The starting design is a helical minibinder of 81 residues, and its target is a WYL domain-containing protein from the archaeon Methanosarcinales ANME-2c ERB4.

Target sequence: MNARICDVIRDRKIIRFSYSGGFRKVEPFCHGISTVGNDMLRGWQIDGYSESGKPQGWKLFRVDMIPRLTITDEAFEGRRPGYTPKDSAMTTVYCHV

Starting design: QSAREARLLSPETREAIAEAVAFRQTMPPKQAEKQFEFGFLFVRDASRNAGVPFDSKLSRRVFLGQFRAAMREKRRRLASQ

Predicted starting complex, target first:
């Protein structure tokens, strides 16, 4: 469980971080643990790098692959299409929008 | 010149710049431009989050120099395969 991630989810703050060698701007929605014990972050990527070439939309991130997350001075509403706090990739959800 | 200017930045800002240039692959010029701008905003926010002063012009100049060096290094490695 990552307390900083839960803080930004609770406070609805937009975050920036490097992931897979590219920078991302993300609205953090849901943080939990997968069946194999990896802490996960579900977020709506606003812009940034994407391996698939689709830089906007739902992304699932392994928290251990985020070297450092930074908190912007921007907030988000907390509404995006298709969002559910019962994330199917997570066996336990620690915190969510 | 860029190396000398880097010593004027806080350690926290220098660390954020080092992280921002630690990308894994080369990028097309358009993607590289966006990643530079996003990386610079990351450096700014990391400095603010750390509570250290942020000199925007100096930080941008130092970051640009290191970003370009990192791109040259990745191109050099790809060409040697």
């Amino acid at each position: 469980m990552n307390a900083r991630i839960c803080d930004v989810i609770r406070d609805r703050k937009i975050i920036r971080f490097s992931y897979s060698g590219g920078f991302r701007k993300v609205e953090p929605f849901c943080h939990g643990i997968s069946t194999v014990g990896n802490d996960m972050l579900r977020g709506w990527q606003i812009d940034g790098y994407s391996e698939s070439g689709k830089p906007q939309g739902w992304k699932l991130f392994r928290v251990d692959m985020i070297p450092r997350l930074t908190i912007t001075d921007e907030a988000f509403e907390g509404r995006r299409p298709g969002y559910t706090p019962k994330d199917s990739a997570m066996t336990t959800v620690y915190c969510h929008v | 010149q860029s190396a000398r200017e880097a010593r004027l930045l806080s350690p926290e800002t220098r660390e954020a710049i080092a992280e921002a240039v630690a990308f894994r692959q080369t990028m097309p010029p358009k993607q590289a431009e966006k990643q530079f701008e996003f990386g610079f905003l990351f450096v700014r926010d990391a400095s603010r989050n750390a509570g250290v002063p942020f000199d925007s012009k100096l930080s941008r100049r130092v970051f640009l120099g290191q970003f370009r060096a990192a791109m040259r290094e990745k191109r050099r490695r790809l060409a040697s395969q």

The binder meets the target mainly through its third helix. Along it, Gln31 lies against target Tyr49, Phe38 against target Asp47 and Gly48, and Phe42 against target Phe23, Arg68 and Thr70. Binder Asp45 forms a salt bridge with target Arg16, and binder Asn49 hydrogen-bonds to the backbone of target Ile71. From the second helix, Glu19 pairs with target Arg68. All structures, and all judgments of whether a mutation helps or harms binding, are computed rather than measured.

## Round 1: Ala20Ile

Ala20Ile enlarges a second-helix residue that rests on target Phe23. Predicted binding is essentially unchanged. Isoleucine touches the same ring, so its extra bulk seems to add little, and the starting design is retained.

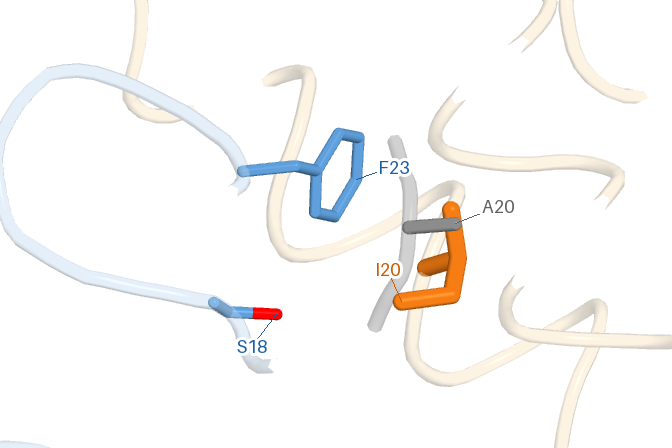
Ala20Ile near target Ser18 and Phe23, with the old side chain in gray, the new one in orange and target residues in blue. Only one of the repeated predictions is pictured each time, with dashes for its possible hydrogen bonds; the description keeps to bonds found in a majority of the models.

## Round 2: Phe42Trp

Phe42Trp replaces the ring that sits among target Phe23, Arg68 and Thr70. The modelled interaction gets much stronger. Tryptophan keeps those neighbors, reaches target Arg16 and hydrogen-bonds to the backbone of target Arg68. Its larger ring probably fills the site better while offering an NH donor that phenylalanine lacks. This variant becomes the best design so far.

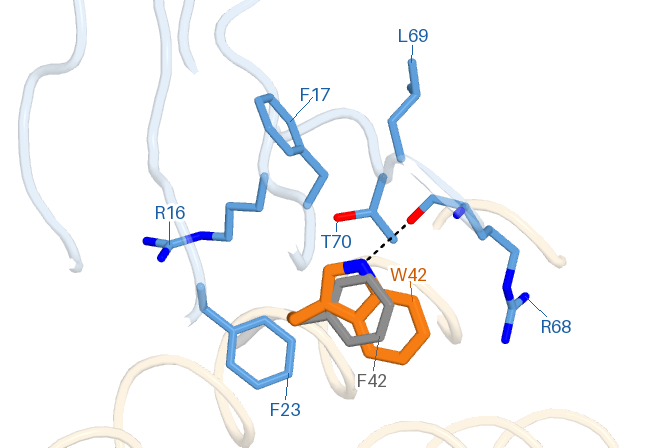
Phe42Trp among target Arg16, Phe23, Arg68 and Thr70.

## Round 3: Gln35Trp/Leu41Asp

In the best design so far, Gln35 touches target Gly22 and hydrogen-bonds to the backbone of target Phe23, while Leu41 leans on target Arg16. Gln35Trp/Leu41Asp proves far inferior by the score and is dropped. Trp35 contacts target Phe23 and Gly48 without the hydrogen bond, and Asp41 forms a salt bridge with Arg16. The lost backbone bond may outweigh the new charge pair, but the two mutations cannot be separated.

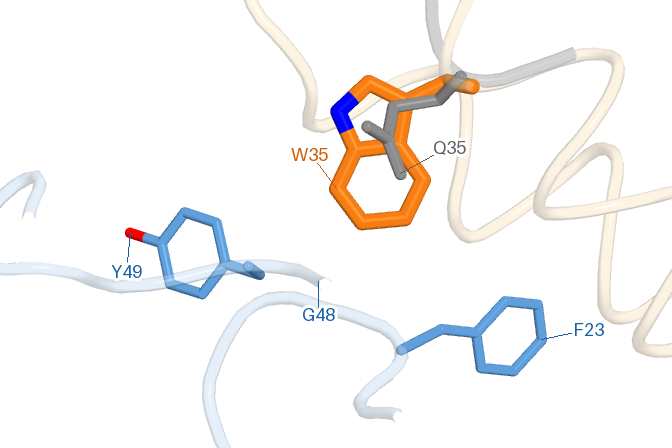
Gln35Trp near target Phe23, Gly48 and Tyr49, with the old binder laid onto the new pose.

## Round 4: Asn49Leu

Binder Asn49 now hydrogen-bonds to target Arg4 and to the backbone of target Ile71, a residue it also rests against. Asn49Leu substitutes a nonpolar side chain of similar size. The predicted effect is negative, so asparagine stays. Leucine lies against target Thr70 and Ile71 but can make neither hydrogen bond, which likely accounts for the loss.

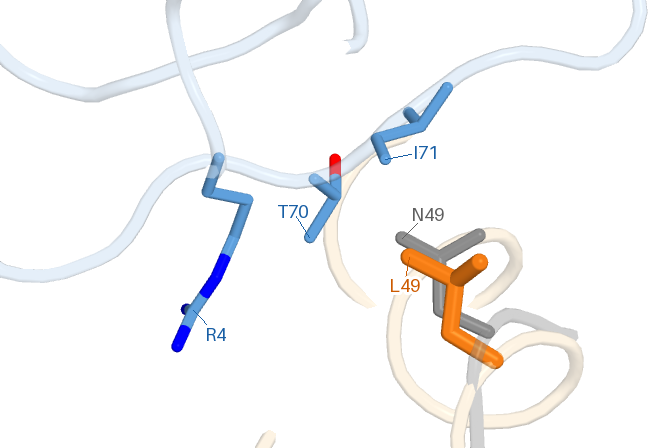
Asn49Leu beside target Arg4, Thr70 and Ile71.

## Round 5: Phe38Tyr/Arg48Glu

Phe38Tyr/Arg48Glu adds a hydroxyl to the ring touching target Phe23, Asp47 and Gly48, and reverses a charge that pairs with target Asp73. The combination is computed to be strongly unfavorable and is discarded. The variant cannot be placed reliably on the target, so its contacts are unknown. The hydroxyl might lack room, or the glutamate might repel Asp73.

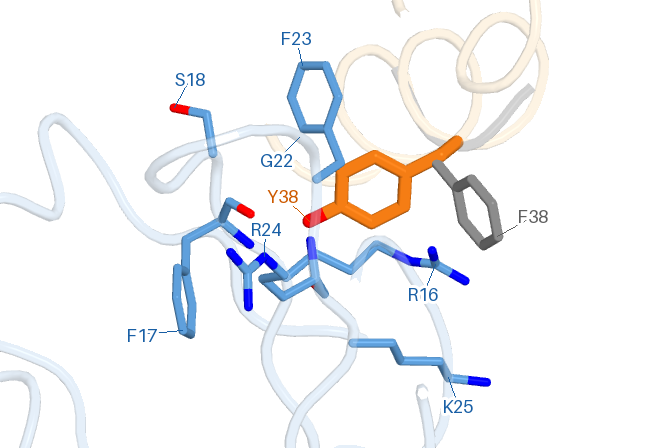
Phe38Tyr near target Ser18, Phe23 and Lys25, with the variant laid onto the earlier design's pose.

## Round 6: Phe23Tyr

The binder's own Phe23, in the second helix, covers target Ser18, Tyr19, Gly22 and Phe23. With Phe23Tyr, the score is about level. Tyrosine keeps target Ser18 and Phe23 and trades the others for Pro67. Either ring apparently suits this patch, and phenylalanine is kept.

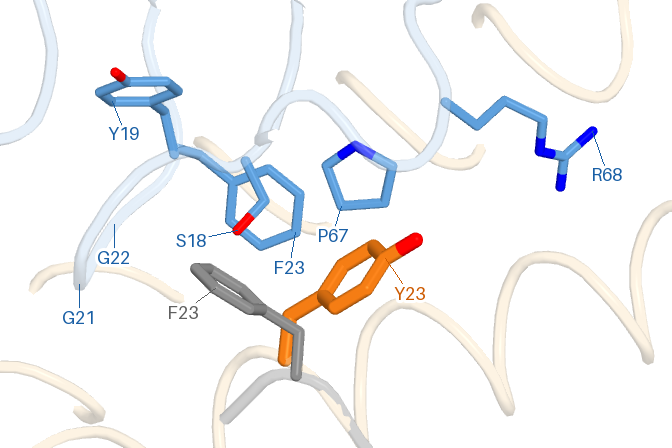
Binder Phe23Tyr over target Ser18, Tyr19, Gly22, Phe23 and Pro67.

## Round 7: Arg48His

Arg48His alters only the binder's salt-bridge partner for target Asp73. The predicted effect is neutral, and the mutation is not adopted. Histidine makes no lasting contact with the target, suggesting that the bridge is dispensable and that its loss alone does not explain round 5.

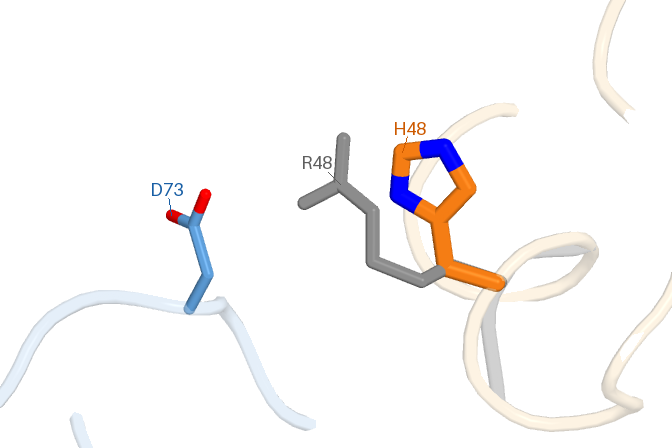
Arg48His near target Asp73.

## Round 8: Leu41Phe

Leu41Phe puts an aromatic ring where leucine meets target Arg16. The modelled interaction is about as strong as before. Phenylalanine lies against the same arginine and finds no further partner, which may be why it offers no advantage. Leucine remains.

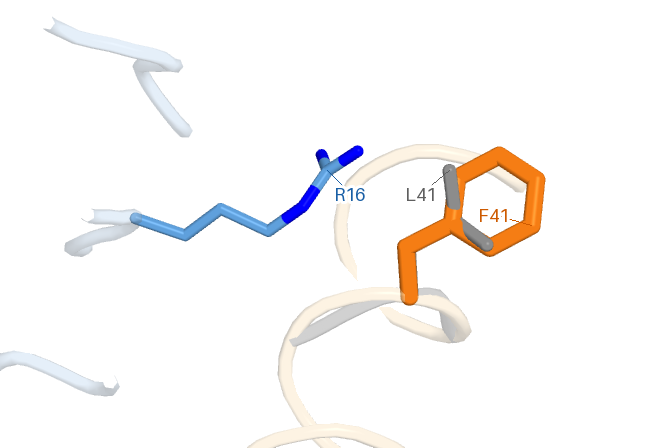
Leu41Phe beside target Arg16.

## Round 9: Gln31Arg/Leu64Arg

Gln31Arg/Leu64Arg introduces two arginines. Gln31 rests on target Tyr49 and hydrogen-bonds to the backbone of target Gly21, whereas Leu64, in the fourth helix, has no stable target contact. Predicted binding is improved, and both mutations are carried forward. Arg31 gives up the Gly21 bond but both lies against Tyr49 and hydrogen-bonds to it, as a flat guanidinium group is well suited to do. Arg64 also makes no stable contact, so position 31 is the likelier source of the gain, although this round does not isolate it.

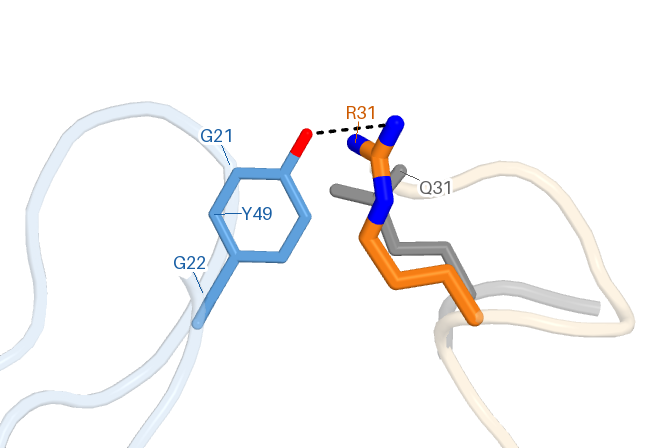
Gln31Arg near target Gly21, Gly22 and Tyr49.

## Round 10: Arg31Ile/Asp45Asn

Arg31Ile/Asp45Asn changes the new partner of target Tyr49 and neutralizes the aspartate that pairs with target Arg16 and touches Thr72. The predicted effect is sharply negative, and the pair is rejected. No dependable binding geometry emerges. Isoleucine cannot hydrogen-bond to Tyr49 and asparagine cannot form a salt bridge, so either could be responsible.

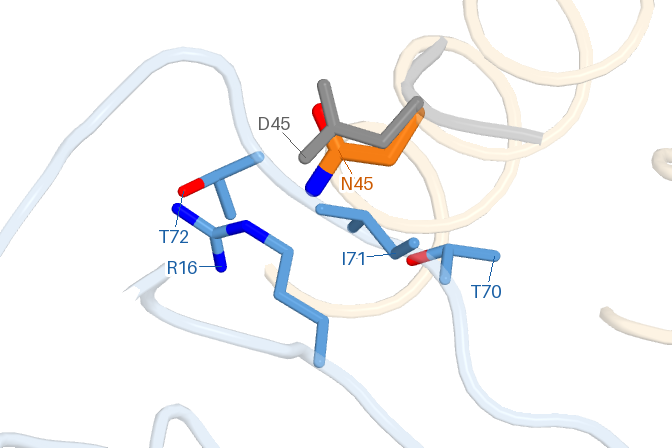
Asp45Asn near target Arg16 and Thr72, with the variant laid onto the earlier design's pose.

## Round 11: Leu41Lys

Leu41Lys brings a positive charge to the residue leaning on target Arg16. Predicted binding holds steady, and the best design so far stands. Lysine still lies against the arginine despite their like charges, perhaps because its flexible tip can reach solvent. The position appears tolerant of varied chemistry.

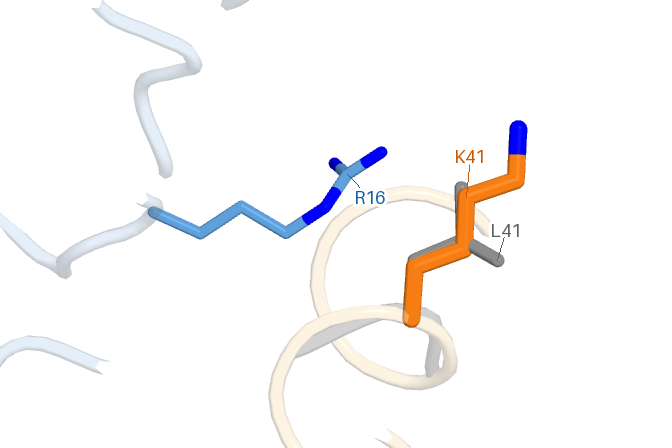
Leu41Lys beside target Arg16.

## Round 12: Phe38Ile/Trp42Ser

Phe38Ile/Trp42Ser removes two rings that share target Phe23, the first also touching Asp47 and Gly48, the second Arg16, Arg68 and Thr70. The variant is greatly inferior by the score and is set aside. Its position on the target is too uncertain to assign contacts. The smaller side chains probably leave the center of the interface underfilled, though their separate costs are unknown.

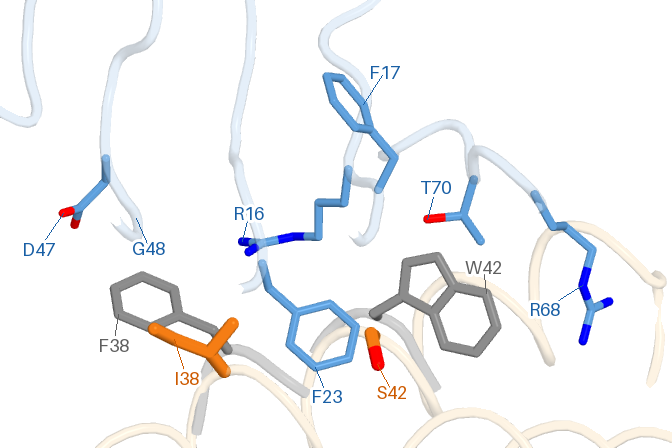
Phe38Ile/Trp42Ser near target Arg16, Phe23, Asp47 and Arg68, with the variant laid onto the earlier design's pose.

## Round 13: Ala20Asp/Asn49Gln

Ala20Asp/Asn49Gln charges a residue that now only grazes target Phe23, and lengthens the amide bonded to target Arg4 and Ile71. The modelled interaction gets much weaker, so neither mutation is kept. Gln49 preserves both hydrogen bonds, while Asp20 sits against the target's Phe23 ring. Elsewhere, Arg31 loses its bond to target Tyr49, and Trp42 its contact with target Phe23. A carboxylate against a nonpolar ring may be costly, or the longer amide may shift the helix.

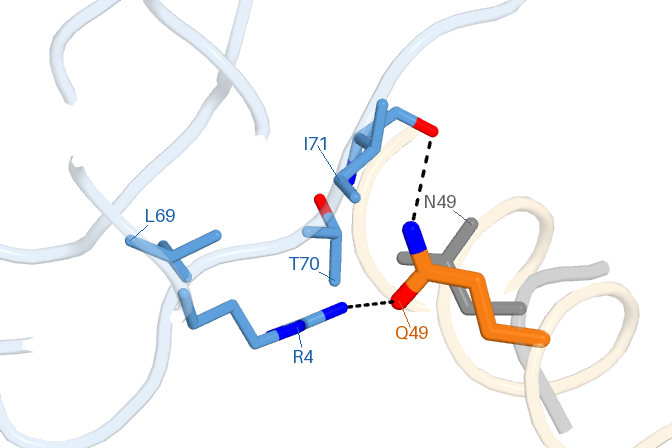
Asn49Gln beside target Arg4, Thr70 and Ile71.

## Round 14: Arg31Leu/Ala46His

Arg31Leu/Ala46His replaces the arginine bonded to target Tyr49 and enlarges an alanine that just brushes target Arg68 and Thr70. Predicted binding is reduced, and the variant is passed over. Leu31 still touches Tyr49, and His46 meets Arg68. The missing hydrogen bond to Tyr49 is a plausible cause, though the histidine may contribute.

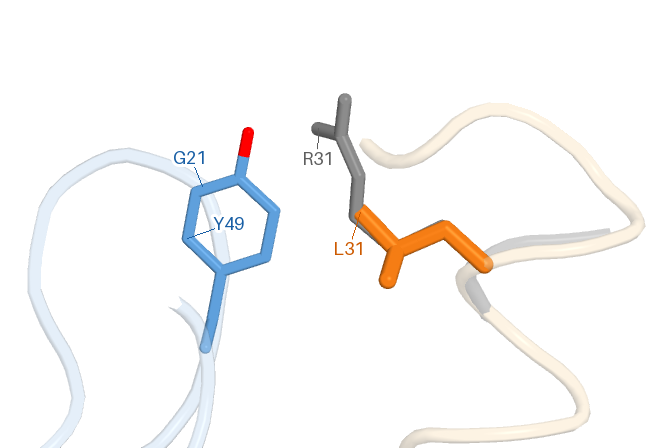
Arg31Leu near target Gly21 and Tyr49.

## Round 15: Arg31Phe/Leu41Val

Arg31Phe/Leu41Val offers target Tyr49 an aromatic neighbor and shortens the side chain touching target Arg16. This pairing is computed to be unfavorable and is not retained. Phe31 makes no persistent target contact, while Val41 still reaches Arg16. Given the tolerance seen at position 41, losing the Tyr49 interaction is the more likely explanation.

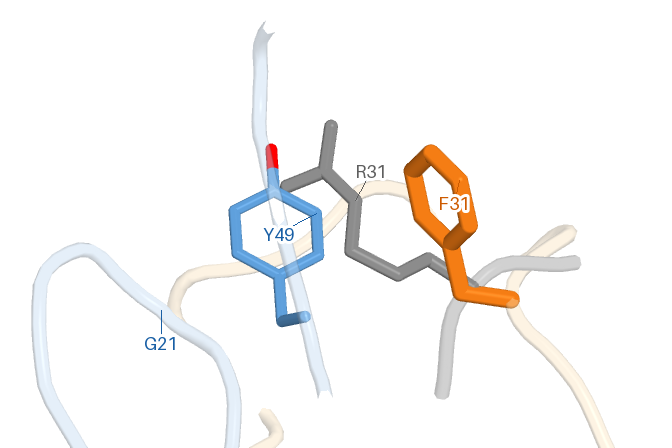
Arg31Phe near target Gly21 and Tyr49.

## Round 16: Arg31Lys

Arg31Lys keeps the positive charge on the residue that rests on and bonds to target Tyr49. The variant is inferior by the score, and arginine stays. Lysine scarcely reaches the tyrosine and forms no hydrogen bond with it. Because this mutation comes alone, it suggests that charge is insufficient and that arginine's reach and flat, hydrogen-bonding tip matter.

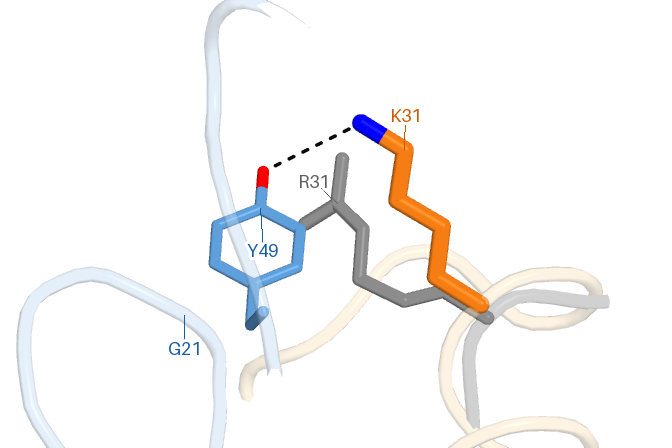
Arg31Lys near target Gly21 and Tyr49.

## What the target wants from a binder

The best design overall is that of round 9, carrying Gln31Arg/Phe42Trp/Leu64Arg. It is far superior to the starting design by the score, and its interface is predicted with confidence.

Final design: QSAREARLLSPETREAIAEAVAFRQTMPPKRAEKQFEFGFLWVRDASRNAGVPFDSKLSRRVFRGQFRAAMREKRRRLASQ

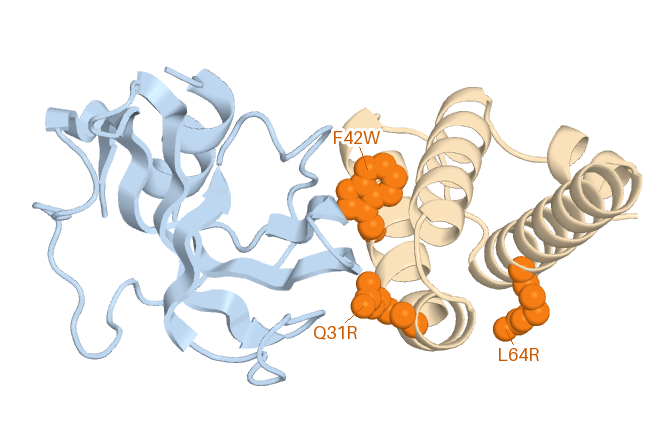
The whole final complex, with the target in pale blue, the binder in pale orange and side chains that differ from the start as orange spheres.

The predictions favor an interface carried by the binder's third helix. Tryptophan at position 42 has the clearest support, filling the site among target Arg16, Phe23, Arg68 and Thr70 and bonding to the Arg68 backbone. Arginine at 31 suits target Tyr49, and asparagine at 49 supplies hydrogen bonds to target Arg4 and Ile71. Phe38, Gln35 and Asp45 also appear worth keeping, as an aromatic contact, a backbone-binding amide and a counter-charge to target Arg16, although each was changed only alongside another residue.

Elsewhere on the binder, the predictions allow isoleucine at 20, tyrosine at 23, phenylalanine or lysine at 41 and histidine at 48, without gain. They disfavor lysine at 31 and leucine at 49. On the less direct evidence of paired mutations, they also argue against nonpolar residues at 31, shrinking the central aromatic pair, and introducing acidic residues beside target Phe23 or Asp73.